The target is the WGR domain-containing protein from Anaerostipes hadrus.

Target sequence: MLIMLKEEDRVINTQCISEIFIRYDNKKCEYDLICTLNQAVSGCNQKVLGRFESQEDAAAILENIVNQYGRGQRIYKMGKK

Starting antibody Fv, numbered sequentially along each chain: VH: QVQLVQSGAEVKKPGSSVKVSCKASGGTSKSNVISWVRQAPGQGLEWMGWIAKSYGYDNYAQKFQGRVIITADESSNTAYMELNSLKSEDTAVYYCAKFITKKEKKKGKEKEKLKLIWGQGTMVTVSS VL: DIVLTQTPLSLPVSLGDQASISCRSSQSVVAFNVIIYRHWYLQKPGQSPKLLIYKNSNLASGVPDRFSGSGSGTDFTLKISRVEAEDLGVYFCSQSLLLFTKTFGAGTKLELK

Co-folded model of the target and the binder:
């Protein structure tokens, strides 16, 4: 599945992702949805998929990504509608 | 302090539709997610679906795919659950629910804990 | 579909007893190493359900610490260290990918002997 990050002009292939998780950013006071890449790029193996004001919203979006992957969705669009 | 207030009880005929409302009031919540759960008389809890309004996502239980429509109106802080093609088996109490974050002290430290706020329930009776 | 099996279905107790309720599932993880969580609810007669424990072991806000959740993999347990009259009712386990319950167990009725 391809995850489209429209605000960043970027596409991430889920075949390159080992995990997706939520991390609180104390500096921005936000919940970040983060993926771990199978291979590091320039010493960094983590990318932010989205930023959320609440843990509940981040959880809902992560659950939706997993659900759409399980349904065989080919493209998943990140971001507010 | 957040409260979820649901619309009143309804009596419906088989084959008709019902639309239950759930209005959030009495506080602030950063969460955009409302869940819907039902309970038939004397039975267990059954998840129906949820909506994340600001993100345009909904998620329905497979059992209700094609019959349930969950929507939200951000201007009124109201979510709606519409169930179509009603059967006698749809006789149940319908609940909406929303998470809120509470700060609690434990051993002199503040911790953020979750609380799940429920609506009062809406009885929908489907009878001929 | 992940099946939840809750045991026992009925648990007669005396006040002050310890109580233990089991919840088993068919799976423990899904794609991308997303862990399937267990939550616990109490429903008293004529009331809406109340969240007791979320994400396996976290006490929900305002829940007394005589309640505890534990377990690993597919096997999870709710324990009540000393049953009080206000604890009587039906206990449901549930599962979610993170927070949003997708499946409930059949329930365990905690009742006086």
């Amino acid at each position: 599945m391809l995850i489209m990050l429209k605000e960043e002009d970027r596409v991430i292939n889920t075949q390159c992702i080992s995990e997706i998780f939520i991390r609180y950013d104390n500096k921005k006071c936000e919940y970040d949805l983060i993926c771990t890449l199978n291979q590091a790029v320039s010493g960094c193996n983590q990318k932010v998929l989205g930023r959320f004001e609440s843990q509940e919203d981040a959880a809902a979006i992560l659950e939706n990504i997993v659900n759409q992957y399980g349904r065989g969705q080919r493209i998943y669009k990140m971001g507010k509608k | 302090q957040v409260q979820l207030v649901q619309s009143g009880a309804e009596v419906k005929k088989p084959g008709s539709s019902v639309k239950v409302s759930c209005k959030a009031s009495g506080g602030t919540s950063k969460s955009n997610v409302i869940s819907w759960v039902r309970q038939a008389p004397g039975q267990g809890l059954e998840w129906m679906g949820w909506i994340a309004k600001s993100y345009g996502y909904d998620n329905y239980a497979q059992k209700f795919q094609g019959r349930v429509i969950i929507t939200a109106d951000e201007s009124s802080n109201t979510a709606y659950m519409e169930l179509n093609s009603l059967k006698s088996e749809d006789t149940a109490v319908y609940y909406c629910a929303k998470f809120i974050t509470k700060k609690e002290k434990k051993k002199g430290k503040e911790k953020e804990k979750l609380k799940l706020i429920w609506g009062q329930g809406t009885m929908v009776t489907v009878s001929s | 579909d992940i099946v939840l099996t809750q045991t026992p279905l009925s648990l007669p107790v005396s006040l002050g007893d310890q109580a233990s309720i089991s919840c088993r599932s068919s799976q423990s993880v899904v794609a991308f190493n997303v862990i399937i969580y267990r939550h616990w609810y109490l429903q008293k007669p004529g009331q809406s359900p109340k969240l007791l424990i979320y994400k396996n072991s976290n006490l929900a806000s305002g829940v007394p610490d005589r309640f505890s959740g534990s377990g690993s993999g597919t096997d999870f347990t709710l324990k009540i260290s000393r049953v009080e009259a206000e604890d009587l009712g039906v206990y449901f386990c549930s599962q979610s990918l993170l927070l949003f319950t997708k499946t409930f167990g059949a329930g365990t009725k905690l009742e006086l002997k």

Binding was never measured; all structures and outcomes here are computed predictions.

## Mutant 1: H:56 and L:99

The edits were aspartate in place of H:Gly56 and arginine in place of L:Leu99 (H: and L: mark the binder's heavy and light chains; target residues have no prefix). The glycine had grazed Lys81. The leucine had touched Glu56 and Ala59, its backbone hydrogen-bonding to Glu63.

Carrying these edits, the binder formed a weaker predicted interaction than the starting sequence, which remained the working design. The aspartate met Lys81 and the arginine formed a salt bridge with Glu56, but position L:99 lost Ala59 and Glu63. Charge pairing apparently did not repay a poorer fit along this target helix.

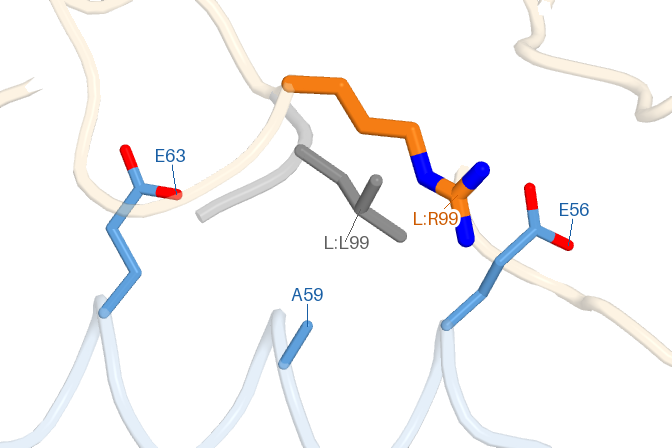
Arginine in place of L:Leu99, with Glu56, Ala59 and Glu63 (old side chain gray, new orange, target residues blue). In every panel, a dashed line is a polar contact in that particular model; a bond that most other predictions lack is treated as absent in the text.

## Mutant 2: L:33 and L:99

Tyrosine went in place of L:Asn33, which had brushed Ser18 and Glu19, and lysine in place of L:Leu99, which had rested against Glu56 and Ala59.

This sequence was predicted to bind far more loosely than the working design. No reliable pose emerged, so contacts could not explain why.

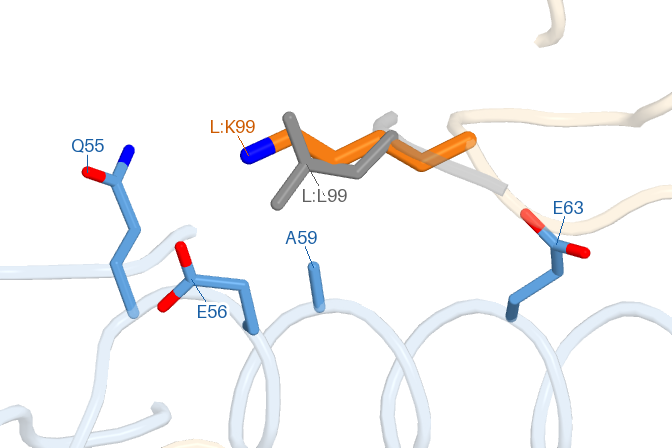
Lysine in place of L:Leu99, with Glu56, Ala59 and Glu63.

## Mutant 3: L:97 and L:100

This mutant had phenylalanine in place of L:Leu97, a neighbor of Glu63 and Val66, and tyrosine in place of L:Phe100, which had covered Glu56, Ala59, Ala60 and Glu63.

Following these edits, the target was expected to be bound less well. Both rings kept those contacts, the phenylalanine adding Leu62 and the tyrosine a hydrogen bond to the Glu56 backbone. Contacts elsewhere lapsed, including L:Leu99 with Ala59, suggesting that the extra bulk disturbed the fit.

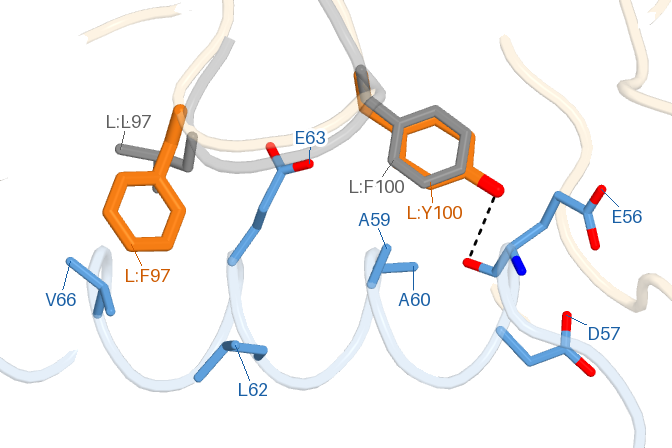
Tyrosine in place of L:Phe100 and phenylalanine in place of L:Leu97, with Glu56, Leu62 and Glu63.

## Mutant 4: H:31, H:101 and L:31

Arginine went in place of H:Ser31, tyrosine in place of H:Thr101 and glycine in place of L:Ala31. The serine had touched Glu56, the threonine had only grazed it, and the alanine had met Tyr69.

Predicted affinity after these edits was reduced. The pose shifted: the arginine reached Glu53, the tyrosine met Gln55 and Glu56, and the glycine lost Tyr69. H:Asn32 gave up its hydrogen bonds to Asp57, plausibly a costly loss.

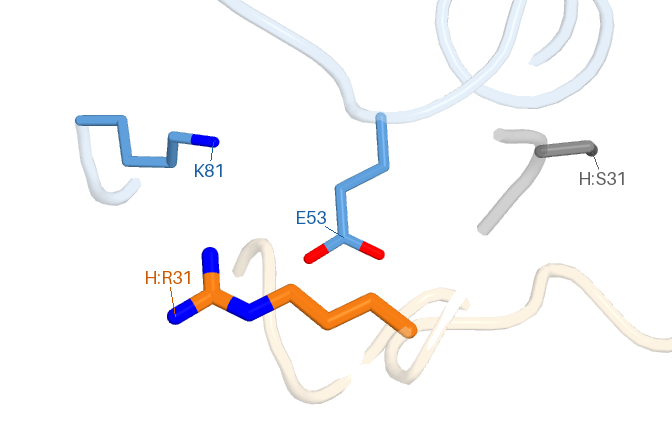
Arginine in place of H:Ser31, with Glu53 and Lys81, the old binder overlaid on the new pose.

## Mutant 5: L:97 and L:99

The edits were histidine in place of L:Leu97, which had touched Glu63 and Val66, and asparagine in place of L:Leu99, beside Glu56 and Ala59.

Carrying them, the binder formed a modelled interaction that roughly matched that of the working design, which stayed unchanged. The histidine kept Glu63, while new hydrogen bonds joined the asparagine to Gln55 and H:Asn59 to Glu63, perhaps offsetting lost hydrophobic contact.

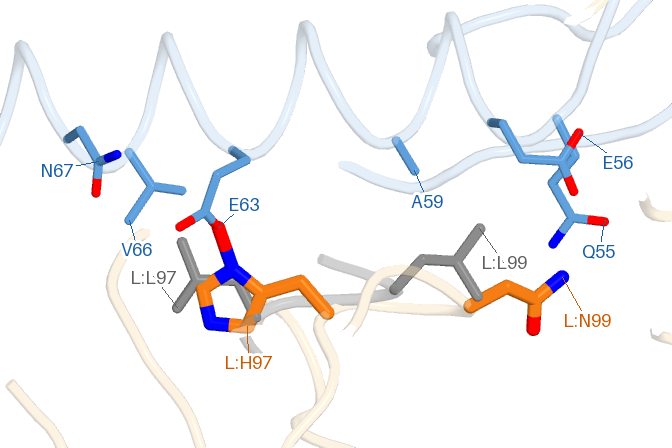
Asparagine in place of L:Leu99 and histidine in place of L:Leu97, with Gln55 and Glu63.

## Mutant 6: L:97 and L:99 again

The same helix-facing leucines changed, with asparagine in place of L:Leu97 and lysine in place of L:Leu99.

This sequence bound more loosely in the prediction. The asparagine's backbone bonded to Glu63 and the lysine formed a salt bridge with Glu56, but H:Tyr55 lost Ile61 and Lys80. A long, positive side chain seemed ill suited to L:99, although none had been tested alone.

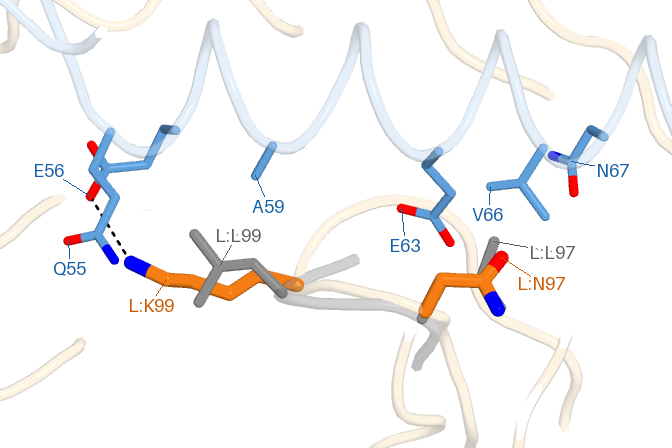
Lysine in place of L:Leu99 and asparagine in place of L:Leu97, with Glu56 and Glu63.

## Mutant 7: L:98 and L:100

Phenylalanine went in place of L:Leu98 and leucine in place of L:Phe100. Both originals had touched Ala59 and made backbone hydrogen bonds to Glu63.

Following the swap, the target was expected to be bound about as well, and the working design stood. The phenylalanine reached Ile22 and the leucine covered Ala59 and Ala60, but neither bonded to Glu63. New heavy-chain contacts may have compensated.

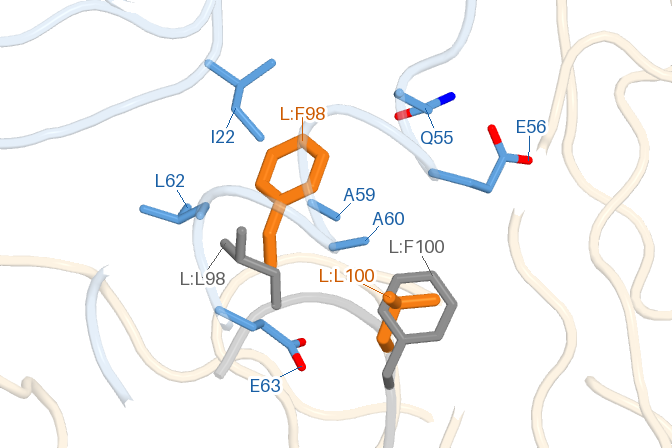
Leucine in place of L:Phe100 and phenylalanine in place of L:Leu98, with Ile22, Ala59 and Ala60.

## Mutant 8: H:57 and L:98

This mutant had phenylalanine in place of H:Tyr57 and isoleucine in place of L:Leu98. The tyrosine had touched Ile61, Asn64 and Tyr76 and hydrogen-bonded to the Lys77 backbone; the leucine had lain against Ala59, Leu62 and Glu63.

Predicted affinity improved, and this became the working design. The phenylalanine settled on Ala60, Ile61 and Asn64, the isoleucine kept the leucine's neighbors, and L:Val34 gained Leu62. Closer nonpolar packing on the helix may have helped, though neither edit could be credited alone.

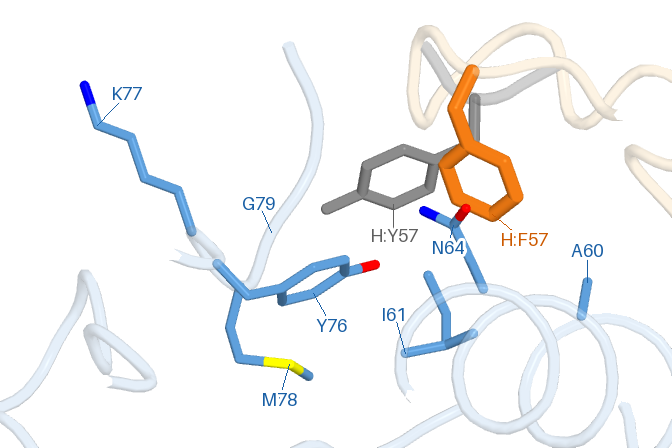
Phenylalanine in place of H:Tyr57, with Ala60, Ile61, Asn64 and Lys77.

## Mutant 9: H:32, L:32 and L:97

Tryptophan went in place of H:Asn32, leucine in place of L:Phe32 and serine in place of L:Leu97. The asparagine had bonded to Asp57, the phenylalanine had nestled among Thr14, Ile17, Glu19, Ile20 and Tyr69, and L:Leu97 had touched Glu63 and Val66.

Carrying these edits, the binder formed a weaker computed interaction. The tryptophan found no lasting partner, the new leucine only skimmed Thr14 and Ile20, and the serine offered just a backbone bond to Glu63. Any of these could have contributed.

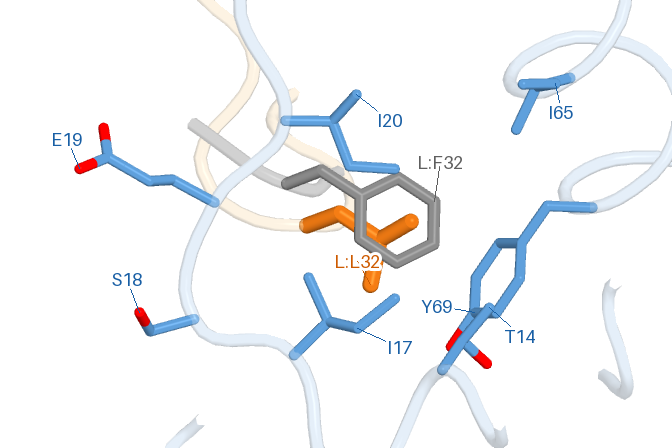
Leucine in place of L:Phe32, with Thr14, Ile20 and Tyr69.

## Mutant 10: H:30, H:99 and L:34

The edits were serine in place of H:Lys30, which had touched Glu53; isoleucine in place of H:Phe99, against Glu56; and methionine in place of L:Val34, beside Leu62 and Val66.

This sequence was predicted to bind far more loosely. The serine and isoleucine hardly reached the target, and the methionine kept only Leu62. Backbone bonds to Ile20 and Glu63 also vanished, so losses probably accumulated across both chains.

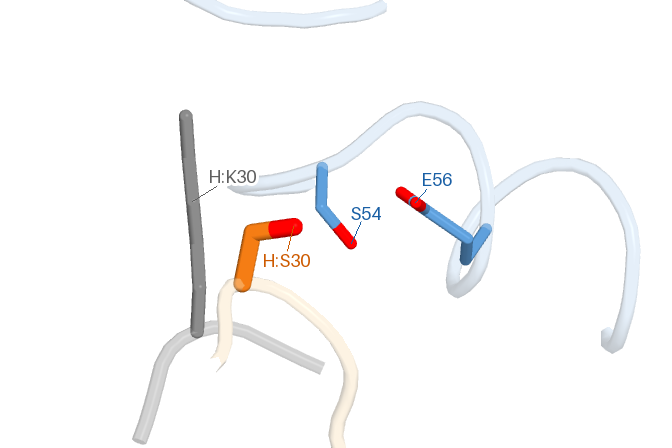
Serine in place of H:Lys30, with Ser54 and Glu56, the old binder overlaid on the new pose.

## Mutant 11: H:55 and L:98

Tryptophan went in place of H:Tyr55, which had touched Phe52, Asp57, Ile61 and Lys80, and leucine in place of L:Ile98, against Ala59, Leu62 and Glu63.

Following these edits, the target was expected to be bound less well. The tryptophan traded Asp57 for Gly79, the leucine regained its backbone bond to Glu63, and H:Asn59 lost a hydrogen bond to Arg71. These mixed changes offered no clear explanation.

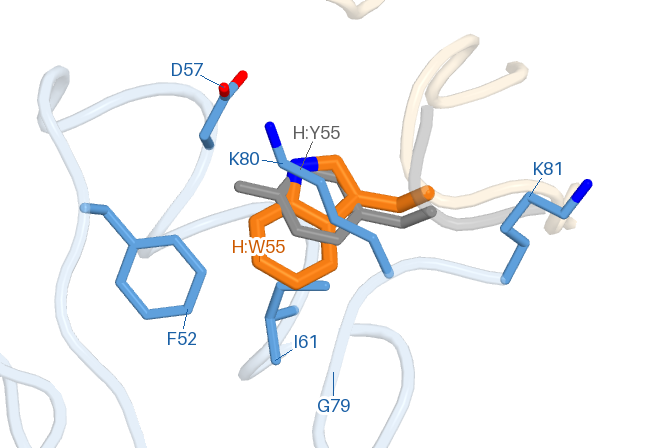
Tryptophan in place of H:Tyr55, with Phe52, Ile61 and Gly79.

## Mutant 12: H:52, H:55 and H:100

Serine went in place of both H:Ala52 and H:Tyr55, and valine in place of H:Ile100. Only the tyrosine had made substantial contact, including with Phe52 and Ile61.

Predicted affinity was reduced. H:Ser55 hydrogen-bonded to Asn64, the other new residues made little or no contact, and H:Phe57 slid to Gln68. Removing the ring from a hydrophobic patch was the likeliest cause.

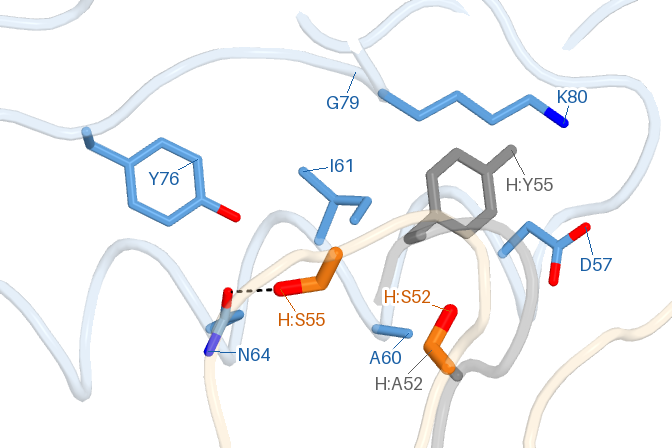
Serine in place of H:Tyr55 and H:Ala52, with Ala60, Ile61 and Asn64.

## Mutant 13: H:55, H:57 and H:99

This mutant had aspartate in place of H:Tyr55, lysine in place of H:Phe57 and tyrosine in place of H:Phe99. The first two rings had shared Ile61; the third had touched Glu56.

Carrying these edits, the binder formed a weaker predicted interaction. The tyrosine kept Glu56 and the lysine bonded to the Lys77 backbone. Both charged residues lay against Ile61, whose nonpolar surface probably suited them poorly.

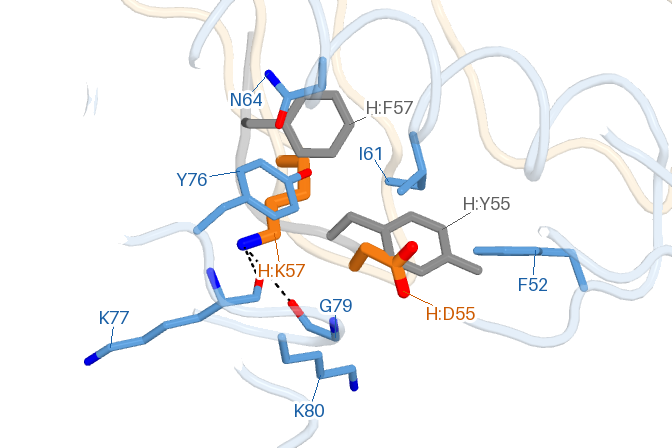
Aspartate in place of H:Tyr55 and lysine in place of H:Phe57, with Phe52, Ile61 and Lys77.

## Mutant 14: H:52, H:55 and H:57

Tyrosine went in place of both H:Ala52 and H:Phe57, and tryptophan in place of H:Tyr55. The alanine had lacked a stable partner, while both old rings had leaned on Ile61.

This sequence was predicted to bind more tightly and became the working design. H:Tyr52 bonded to Asp57 and touched Ile61. H:Trp55 spanned Phe52, Ile61 and Met78 to Lys80, bonding backbone to backbone with Lys81, and H:Tyr57 bonded to the Lys77 and Gly79 backbones. Together the rings seemed to grip both helix and C-terminal tail, with support the tryptophan had lacked in mutant 11.

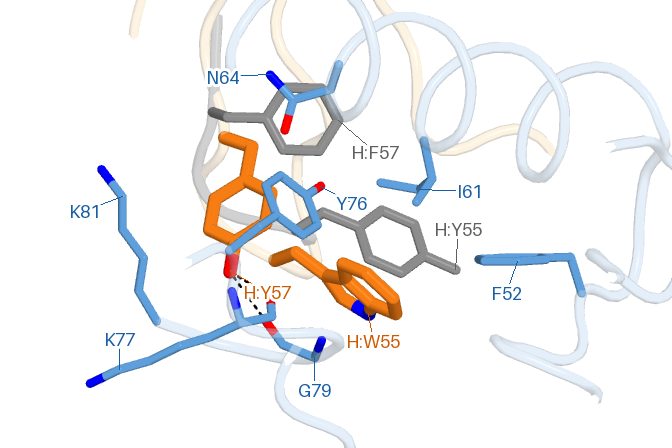
Tryptophan in place of H:Tyr55 and tyrosine in place of H:Phe57, with Phe52, Lys77, Gly79 and Lys81.

## Mutant 15: H:57 and H:114

The edits were phenylalanine in place of H:Tyr57, the partner of Lys77 and Gly79, and valine in place of H:Leu114, which had touched Gln55.

Following them, the target was expected to be bound far less well. Lacking a hydroxyl, the ring returned to Ile61 and Asn64, while the valine made no lasting contact. H:Tyr52 and H:Trp55 lost their bonds to Asp57 and Lys81. Since phenylalanine had served in mutant 8, the cause may have been its new neighbors or the valine.

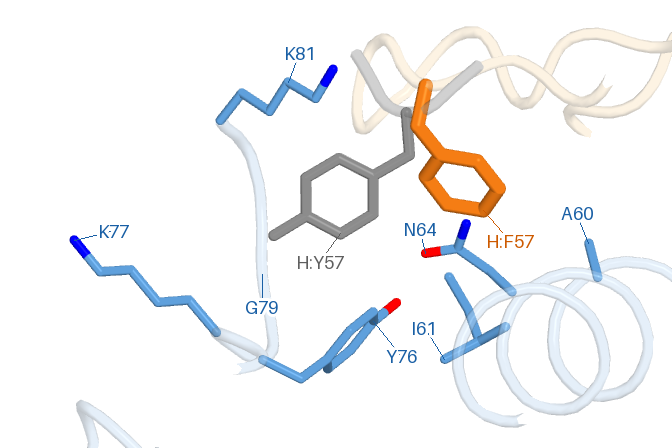
Phenylalanine in place of H:Tyr57, with Ile61, Asn64, Lys77 and Gly79.

## Mutant 16: H:30 and L:30

Arginine went in place of H:Lys30, by then only brushing Glu53, Ser54 and Asp57, and serine in place of L:Val30, which had grazed Val66.

Predicted affinity was essentially unchanged, and the edits were not kept. The same faint contacts persisted, suggesting that these peripheral side chains contributed little here.

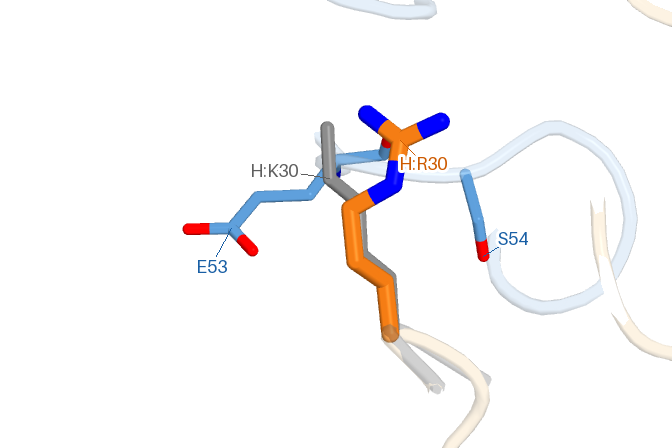
Arginine in place of H:Lys30, with Glu53 and Ser54.

## Mutant 17: H:55 and L:34

This mutant had tyrosine in place of H:Trp55, which had bridged Phe52, Ile61 and the tail, and leucine in place of L:Val34, against Leu62 and Val66.

Carrying these edits, the binder formed a weaker modelled interaction. The tyrosine bonded to the Gly79 backbone but lost Phe52, and the leucine only skimmed Val66. Poorer hydrophobic coverage at either site could have been responsible.

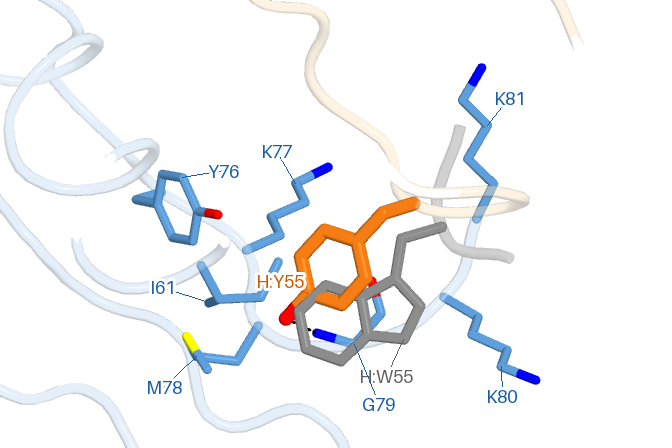
Tyrosine in place of H:Trp55, with Ile61, Met78 and Gly79.

## Mutant 18: H:57 and L:32

Leucine went in place of both H:Tyr57 and L:Phe32. The tyrosine had engaged Asn64, Tyr76, Lys77 and the tail; the phenylalanine had covered the patch around Ile20 and Tyr69.

This sequence was predicted to bind more tightly and became the working design. H:Leu57 made only glancing contacts and L:Leu32 kept just Tyr69. H:Asn32 gained a hydrogen bond to Glu53, but the changes were mostly losses and did not explain the result.

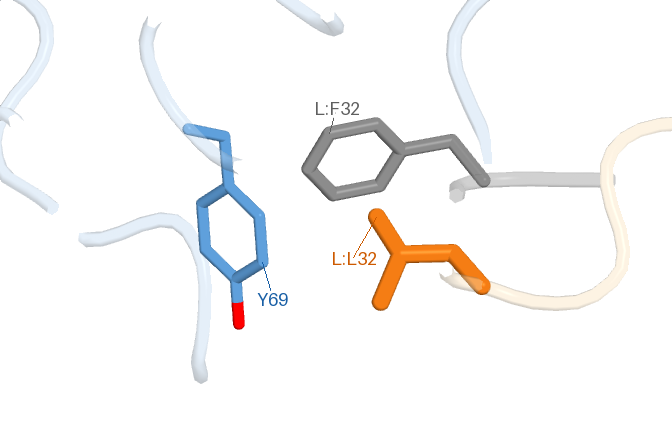
Leucine in place of L:Phe32, with Tyr69, the old binder overlaid on the new pose.

## What the predictions favored

Mutant 18 was the best design overall, predicted to bind far better than the start. It carried H:Tyr52, H:Trp55, H:Leu57, L:Leu32 and L:Ile98.

Final sequence: VH: QVQLVQSGAEVKKPGSSVKVSCKASGGTSKSNVISWVRQAPGQGLEWMGWIYKSWGLDNYAQKFQGRVIITADESSNTAYMELNSLKSEDTAVYYCAKFITKKEKKKGKEKEKLKLIWGQGTMVTVSS VL: DIVLTQTPLSLPVSLGDQASISCRSSQSVVALNVIIYRHWYLQKPGQSPKLLIYKNSNLASGVPDRFSGSGSGTDFTLKISRVEAEDLGVYFCSQSLILFTKTFGAGTKLELK

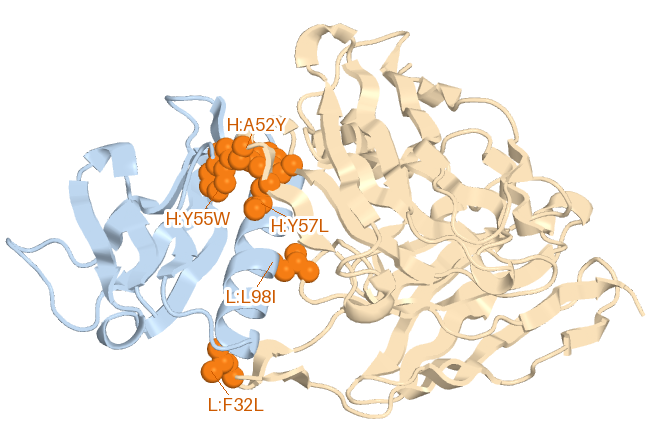
The final complex, target pale blue and binder pale orange, with side chains that differ from the start as orange spheres.

Because edits always came in groups, preferences at single positions remained inferences. The predictions favored large aromatics at H:52 and H:55 over Phe52 and Ile61, with tryptophan reaching the tail, alongside H:Trp50 on Ala60 and Asn64 and H:Phe99 on Glu56. They also favored hydrophobic residues from L:97 to L:100 along the helix, with backbone bonds to Glu63, a compact valine at L:34, and asparagine at H:32 bonding to Asp57. The choice at H:57 and L:32 seemed to depend on context, and neither required a ring.

Designs fared worse in the predictions when they carried positive charge at L:99, a small or charged residue at H:55, or added bulk at both L:97 and L:100. On this acidic helix, nonpolar fit and backbone hydrogen bonds appeared to count for more than new salt bridges.